Scientist: The target is a DUF6265 domain-containing protein from Microscilla, possibly just one domain of it, and the binder is a nanobody.

The target sequence is: MRWISQWLATGCLVFITLSFGYGQMLNKLPTDKFFNQIVGTWKLNNRPVLEQWTQATSGSFQARVLDLSKGDSTFTETIRVIKDKGQVCFVAKVLEQNDGKPIKFRLAKKRKKKVIFINEKHDFPQKIEYRLKNTQTLQVQISGVVRKKVRKITFVYQRIK

The starting nanobody is: QVQLVESGGGLVQAGGSLRLSCAASRRTRDLHGMAWFRQAPGKEREFVAKINTRSGTTTYGDSVKGRFTISRDNAEYLVYLQMDSLKPEDTAVYYCAASPGGFGLNLEELFFYWGQGTQVTVSS

Here is the predicted structure of the unmutated complex.
Amino acid sequence: MRWISQWLATGCLVFITLSFGYGQMLNKLPTDKFFNQIVGTWKLNNRPVLEQWTQATSGSFQARVLDLSKGDSTFTETIRVIKDKGQVCFVAKVLEQNDGKPIKFRLAKKRKKKVIFINEKHDFPQKIEYRLKNTQTLQVQISGVVRKKVRKITFVYQRIK
Amino acid sequence: QVQLVESGGGLVQAGGSLRLSCAASRRTRDLHGMAWFRQAPGKEREFVAKINTRSGTTTYGDSVKGRFTISRDNAEYLVYLQMDSLKPEDTAVYYCAASPGGFGLNLEELFFYWGQGTQVTVSS
Repeated sequence: MRWISQWLATGCLVFITLSFGYGQMLNKLPTDKFFNQIVGTWKLNNRPVLEQWTQATSGSFQARVLDLSKGDSTFTETIRVIKDKGQVCFVAKVLEQNDGKPIKFRLAKKRKKKVIFINEKHDFPQKIEYRLKNTQTLQVQISGVVRKKVRKITFVYQRIK
Repeated sequence: QVQLVESGGGLVQAGGSLRLSCAASRRTRDLHGMAWFRQAPGKEREFVAKINTRSGTTTYGDSVKGRFTISRDNAEYLVYLQMDSLKPEDTAVYYCAASPGGFGLNLEELFFYWGQGTQVTVSS
């Protein structure tokens, strides 16, 4: 009961307060047009990994990263896009069994098909870029300086369903 | 410059045990995630185990879960792979690897530093 109620209480209590949050959705984030385009389920090329983007009832955008190789669709990371102190932030939390600390990246650039978030104080990555190449192809690029070398990793996702 | 050197490989009978070590030229806490991968001849490199060097959280590939244990030393320069109940299917070159970030995914693309590998051969 308590384990389930933690899950359900978040959902139930949020529903009551969302009536007032609906007015705040009308003051949309400048990145909403980009994230609305990527709502859906995305499969990483050549890897058993999904990234699922959804819009919460509050209007905010969020994602889960799932590792399908484990057979139970265990998700490994959550992402939330929020407004914090006047800035749009990309908040990533890596779920490694009870102890993932969230890492916040602030909006550095937005375009119709691209958003860039940065955190210069983070070890790696320091920069995260989402680029919607077309309606079916999403590129995610992470990069940063590691021990005086620029490192960059590019992930290409295809939309499923 | 980060160097990783594996040791402890060799020939062992099925059902036996072996302990691999990975020596890092930097403190392991500076490397975030340290992992073991393996590659059998003609096969793709396979994730074996990872330890988050700051939290101590461990993850295992399904084929080794319950048989292998990843750990680190108190001085933070060594990572171990204890391999128990070894099977002929565990025969491979075992690689130590390190990632600069704390990622939840165990993709080899996320690991920037690699050792040379150590051969483990499990005879039946």

What is the site like?

Colleague: It spans strands and loops of the target, with hydrophobic residues such as Val49, Phe124 and Phe155 alongside charged ones such as Arg47, Glu96 and Asp123. All structures and outcomes here are computed, not measured. Numbering is sequential along each chain, not an antibody scheme. Each trial edits the parent, meaning the best design so far.

Scientist: Does the Leu105 to Asn variant bind less well than the parent?

Colleague: Yes, far less well, by prediction. Leu105, in the binder's CDR3 loop, rests against target Val49 and Val65, whereas Asn only grazes target Thr76. A polar amide is probably a poor replacement for that hydrophobic contact.

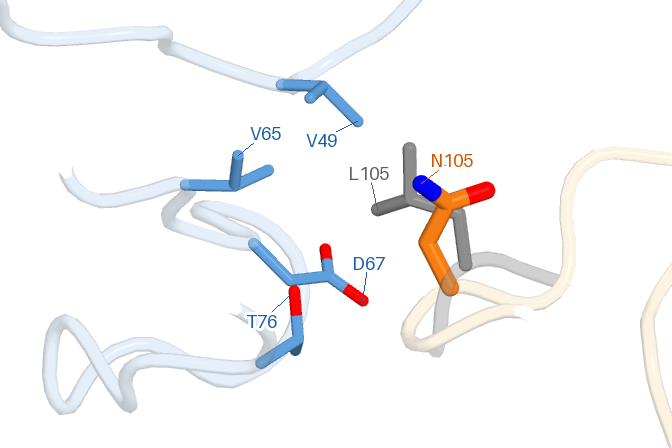
Leu105 to Asn near target Val49, Val65 and Thr76, with the old side chain gray, the new one orange and target residues blue. Dashes in these pictures mark polar contacts in a single prediction; the text goes by what most predictions agree on, which may be fewer bonds.

Scientist: Give me a verdict on Phe112 to Asp: tighter, looser or the same?

Colleague: Much looser, as modelled. This CDR3 ring lies against target Phe124, Arg151 and Ile153. With Asp there is no reliable pose, so lost packing is only a plausible explanation.

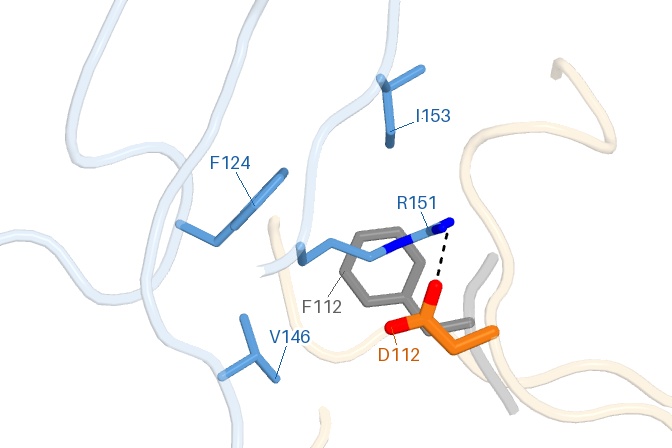
Phe112 to Asp, with target Phe124, Val146, Arg151 and Ile153.

Scientist: I only have budget for variants that improve binding. Does Phe112 to Met qualify?

Colleague: It doesn't; predicted binding drops sharply. Met keeps the ring's partners and adds target Val146, while binder Asn52 gains a hydrogen bond to target Glu96. Those contacts don't explain the loss, though a flat, rigid ring may fit better than a flexible chain.

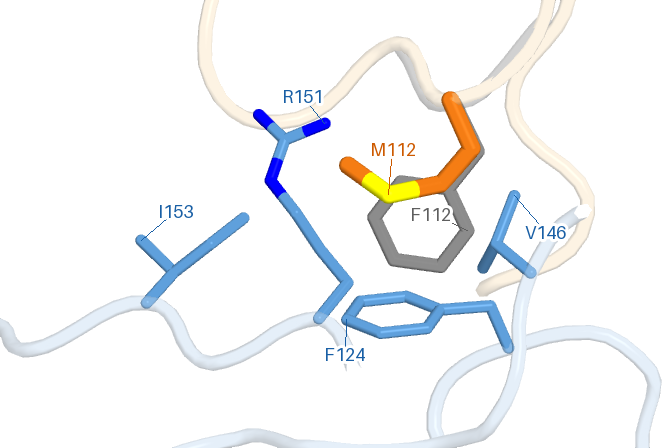
Phe112 to Met, with the old binder laid onto the new pose, beside target Phe124, Val146, Arg151 and Ile153.

Scientist: Is Leu105 to Ile with Leu110 to Ile a stronger binder than the parent, or a weaker one?

Colleague: A far weaker one, in the prediction. The pose shifts: in CDR3, residue 105 trades target Val49 and Val65 for Phe155, and residue 110 moves from target Phe155 to Ile153. Binder His32 also loses its hydrogen bond to target Asp123. Branching nearer the backbone may spoil the fit, but neither edit can be blamed alone.

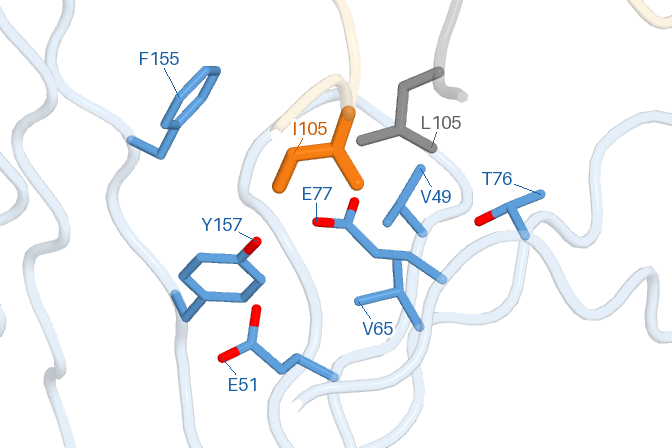
Leu105 to Ile, with target Val49, Val65 and Phe155.

Scientist: Does Glu109 to Trp weaken binding?

Colleague: Yes, the computed loss is large. Glu109 in CDR3 forms a salt bridge with target Arg47. Trp instead leans on target Leu44 and Arg47, which apparently cannot replace the charge pairing.

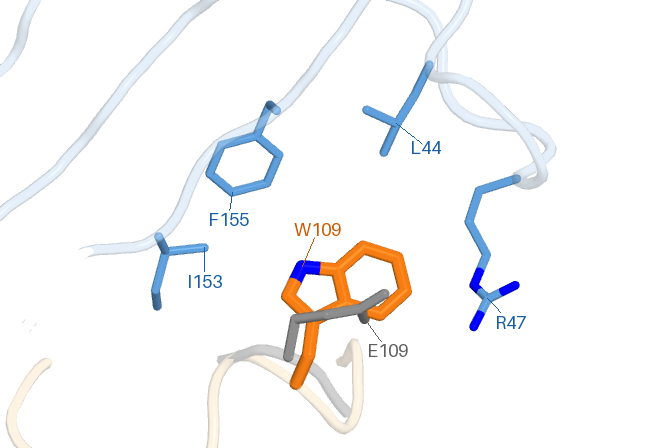
Glu109 to Trp, with target Leu44 and Arg47.

Scientist: What is the verdict on Thr57 to Gly with Gly101 to Val?

Colleague: Looser, by prediction. In CDR3, Val101 makes fuller contact with target Phe124, but in CDR2, Gly57 gives up target Glu96. Binder Arg54 also loses its salt bridge to target Asp123. The losses seem to outweigh the added packing, though the edits' shares are unknown.

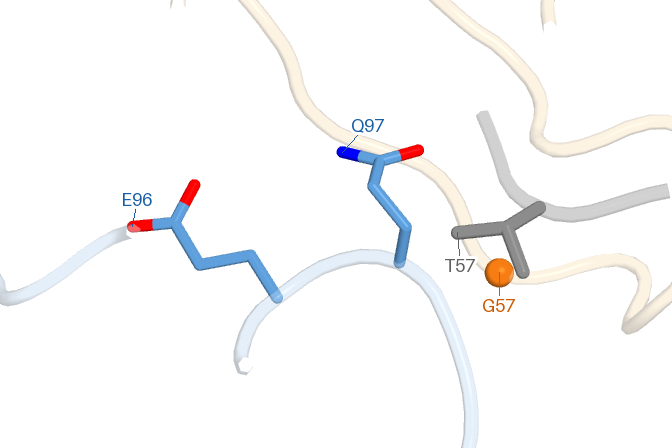
Thr57 to Gly, with target Glu96 and Gln97.

Scientist: Does Leu107 to Trp earn a place in my budget?

Colleague: It doesn't; expected binding falls a long way. Leu107 in CDR3 sits against target Arg47. Trp may be too bulky there, but the variant cannot be placed confidently enough to tell.

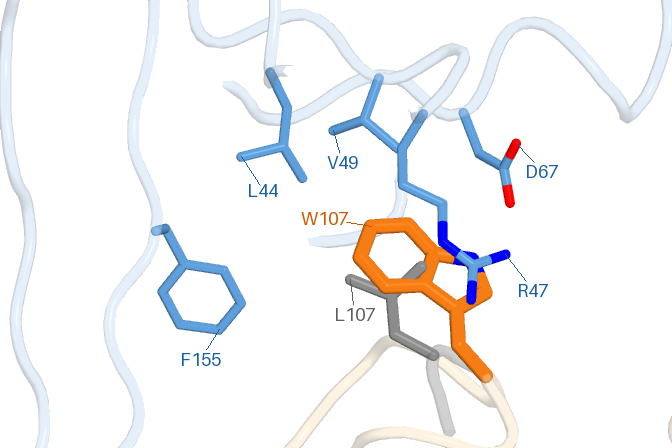
Leu107 to Trp, with target Leu44, Arg47 and Val49.

Scientist: Which describes Arg26 to Pro with Phe103 to Asn, stronger or weaker?

Colleague: Neither; predicted binding is about equal, so the parent stays. In CDR3, Asn103 gives up the ring's contacts with target Phe124, Pro125 and Ile142. In CDR1, Pro26 removes a positive charge beside target Arg147, which now forms a salt bridge with binder Asp30. Better electrostatics may offset poorer packing.

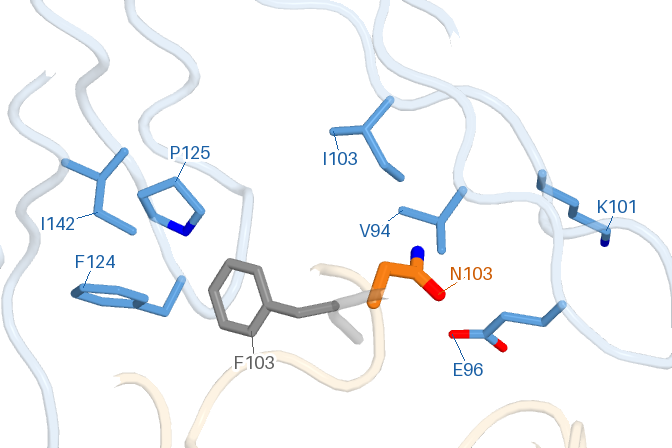
Phe103 to Asn, with target Val94, Glu96, Phe124, Pro125 and Ile142.

Scientist: Does Thr57 to Asp with Leu105 to Arg bind less well than the parent?

Colleague: Yes, less well, as modelled. Asp57 pairs with target Lys70, while Arg105 leaves the target valines for a salt bridge with Glu51 and a hydrogen bond to Tyr130. These contacts belong to a different pose, so they don't simply add to the old interface.

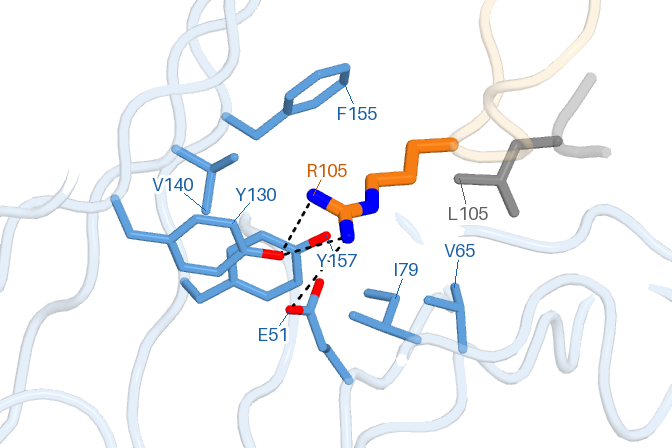
Leu105 to Arg, with target Glu51, Tyr130 and Phe155.

Scientist: Thr28 to Ile with Leu31 to Phe: tighter, looser or the same?

Colleague: Tighter, by prediction, and both edits carry forward. Neither CDR1 position holds a steady contact with the target before or after, so contacts don't explain the gain. One or both edits might help shape the loop.

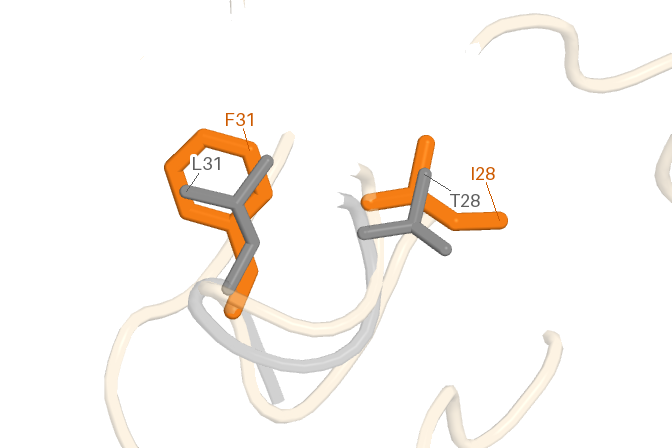
Thr28 to Ile and Leu31 to Phe, with no target residue close enough to draw.

Scientist: Does Gly102 to Asn qualify as an improvement?

Colleague: It qualifies; computed binding goes up, and the edit joins the parent. Gly102 in CDR3 only brushes target Val94, Gln97 and Phe124. Asn forms a hydrogen bond to target Glu96, and binder Asn52 gains one too. Amide donors suit a carboxylate, which probably accounts for the gain.

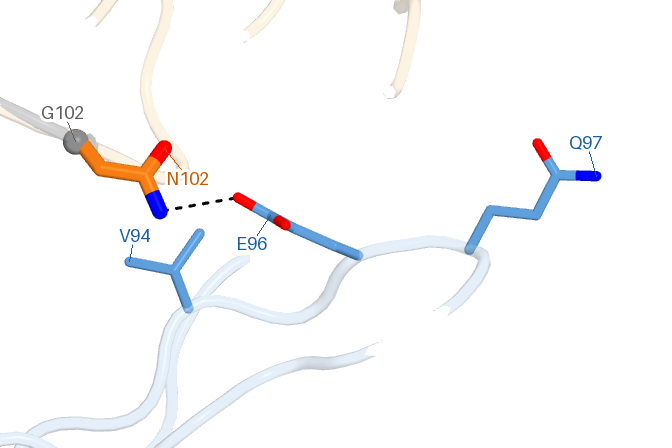
Gly102 to Asn, with target Val94, Glu96 and Gln97.

Scientist: Is Gly101 to Ala with Phe103 to Tyr stronger or weaker?

Colleague: Weaker, in the prediction. Ala101, like Gly, hardly reaches target Phe124. Tyr103 keeps that target ring but loses Pro125 and Ile142. Its hydroxyl may suit the hydrophobic patch poorly, although Ala could contribute.

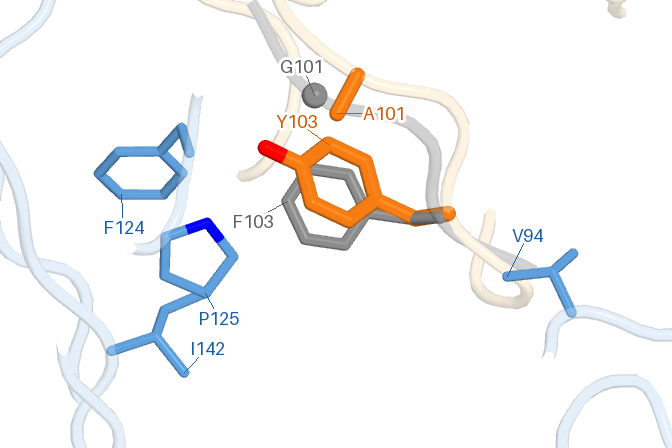
Phe103 to Tyr and Gly101 to Ala, with target Phe124, Pro125 and Ile142.

Scientist: Does the Gly104 to Thr variant bind less well?

Colleague: Yes, it is predicted to bind far less well. Gly104 in CDR3 skims target Thr76, Glu77 and Val94. Thr presses against target Thr76, Val94 and Glu96 and bonds to the Thr76 backbone, but binder Asn102 loses its hydrogen bond to target Glu96. The added side chain may disturb the loop.

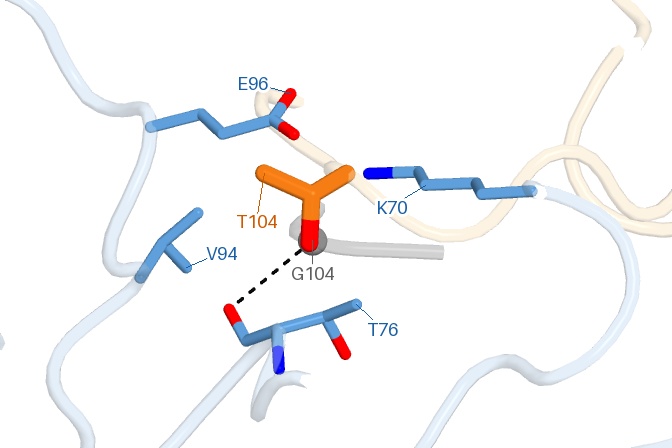
Gly104 to Thr, with target Thr76, Val94 and Glu96.

Scientist: And your verdict on Gly104 to Leu?

Colleague: Much looser, as computed. Leu does reach target Val94 and Leu95. Since polar and hydrophobic replacements both add contacts yet lose, I infer that this position needs glycine's small size or backbone freedom.

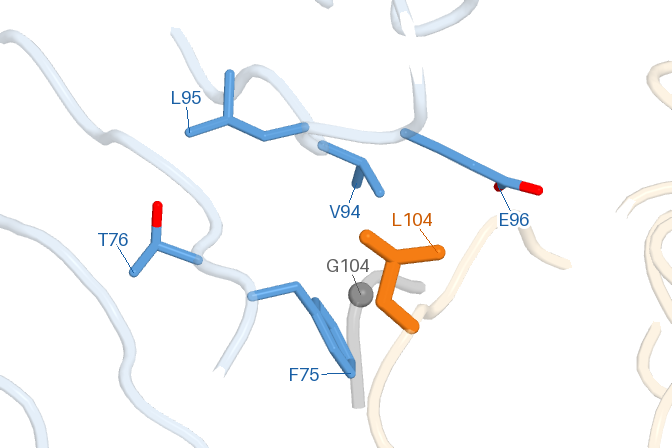
Gly104 to Leu, with target Thr76, Val94 and Leu95.

Scientist: Does Thr57 to Met qualify for my budget?

Colleague: It doesn't; predicted binding is about flat, so Thr stays. In this parent, Thr57 lightly touches target Glu96, Gln97 and Asn98. Met lies more fully against the first two, but a hydrophobic chain probably gains little on so polar a surface.

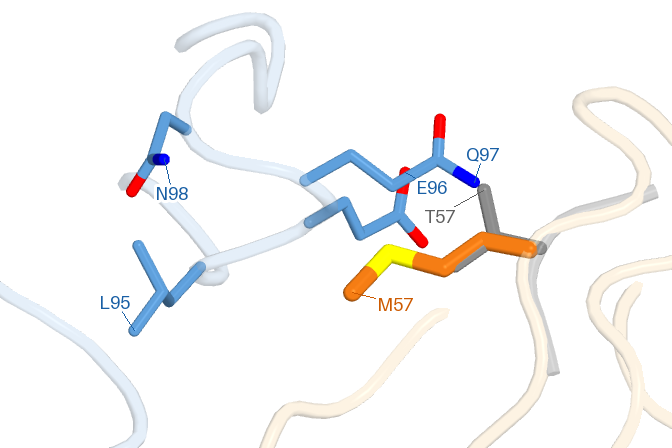
Thr57 to Met, with target Glu96, Gln97 and Asn98.

Scientist: Does Gly101 to Tyr with Phe112 to Leu make a stronger binder or a weaker one?

Colleague: A weaker one, as modelled. Tyr101 meets target His122 and Phe124. Leu112 keeps target Arg151 and Ile153, adding a backbone hydrogen bond to the former, but loses Phe124. That fits a preference for a ring at 112, without separating the two edits.

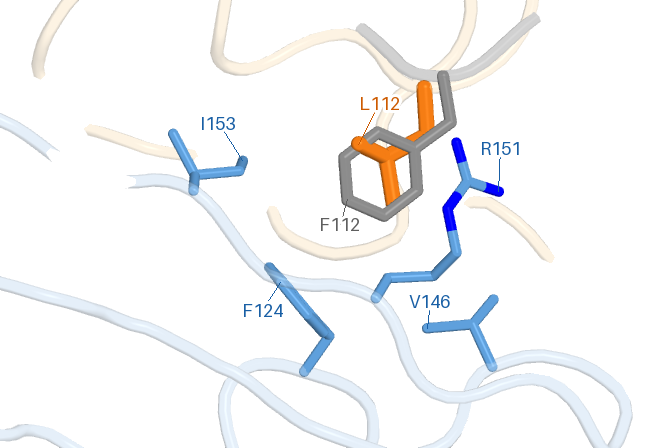
Phe112 to Leu, with target Phe124, Arg151 and Ile153.

Scientist: Does the Gly33 to Leu variant bind less well than the parent?

Colleague: No, it is predicted to bind better, and the edit is kept. Neither residue at this CDR1 position makes lasting contact with the target, so the reason is unclear. Leu might support the binding loops from within the nanobody.

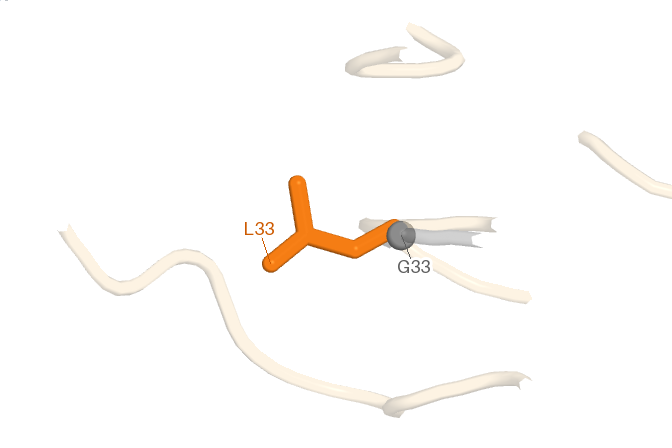
Gly33 to Leu, with no target residue close enough to draw.

Scientist: Which design is best overall?

Colleague: The one carrying Thr28 to Ile, Leu31 to Phe, Gly33 to Leu and Gly102 to Asn. It is predicted to bind far better than the start, with a confidently modelled interface.

Its sequence is: QVQLVESGGGLVQAGGSLRLSCAASRRIRDFHLMAWFRQAPGKEREFVAKINTRSGTTTYGDSVKGRFTISRDNAEYLVYLQMDSLKPEDTAVYYCAASPGNFGLNLEELFFYWGQGTQVTVSS

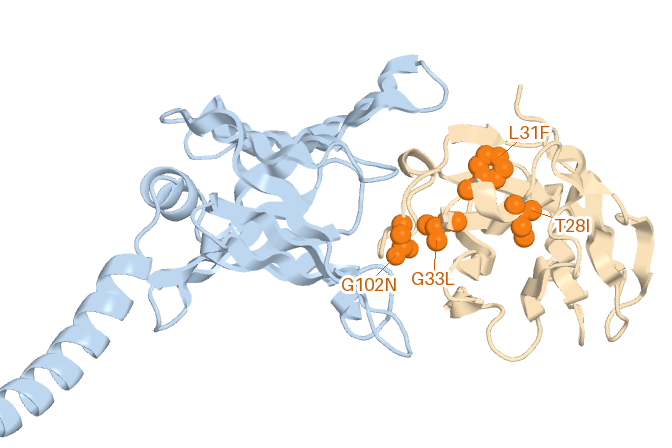
The whole final complex, with the target pale blue, the binder pale orange and side chains that differ from the start as orange spheres.

Scientist: So what does this target want from a binder?

Colleague: The predictions favor a CDR3 with well-fitted hydrophobic side chains: Phe112 against target Phe124, Arg151 and Ile153, and Leu105 against target Val49 and Val65. Binder Phe103 covers target Phe124, Pro125 and Ile142, and binder Leu110 covers target Phe155, though evidence for those two comes only from paired edits.

Around that core, they favor polar partners for the target's charges. Target Arg47 takes an acidic Glu109 from the binder, with Leu107 alongside; target Glu96 takes hydrogen bonds from Asn102 and Asn52; and target Asp123 pairs with Arg54 and His32. Hydrophobic CDR1 residues, Leu33 and the Ile28 and Phe31 pair, are favored even without steady target contact.

The predictions argue against replacing Gly104, losing the ring at 112 or the charge at 109, and putting a polar residue at 105 or Trp at 107. Extra contacts alone are a poor guide, since several variants gain them and still lose predicted binding.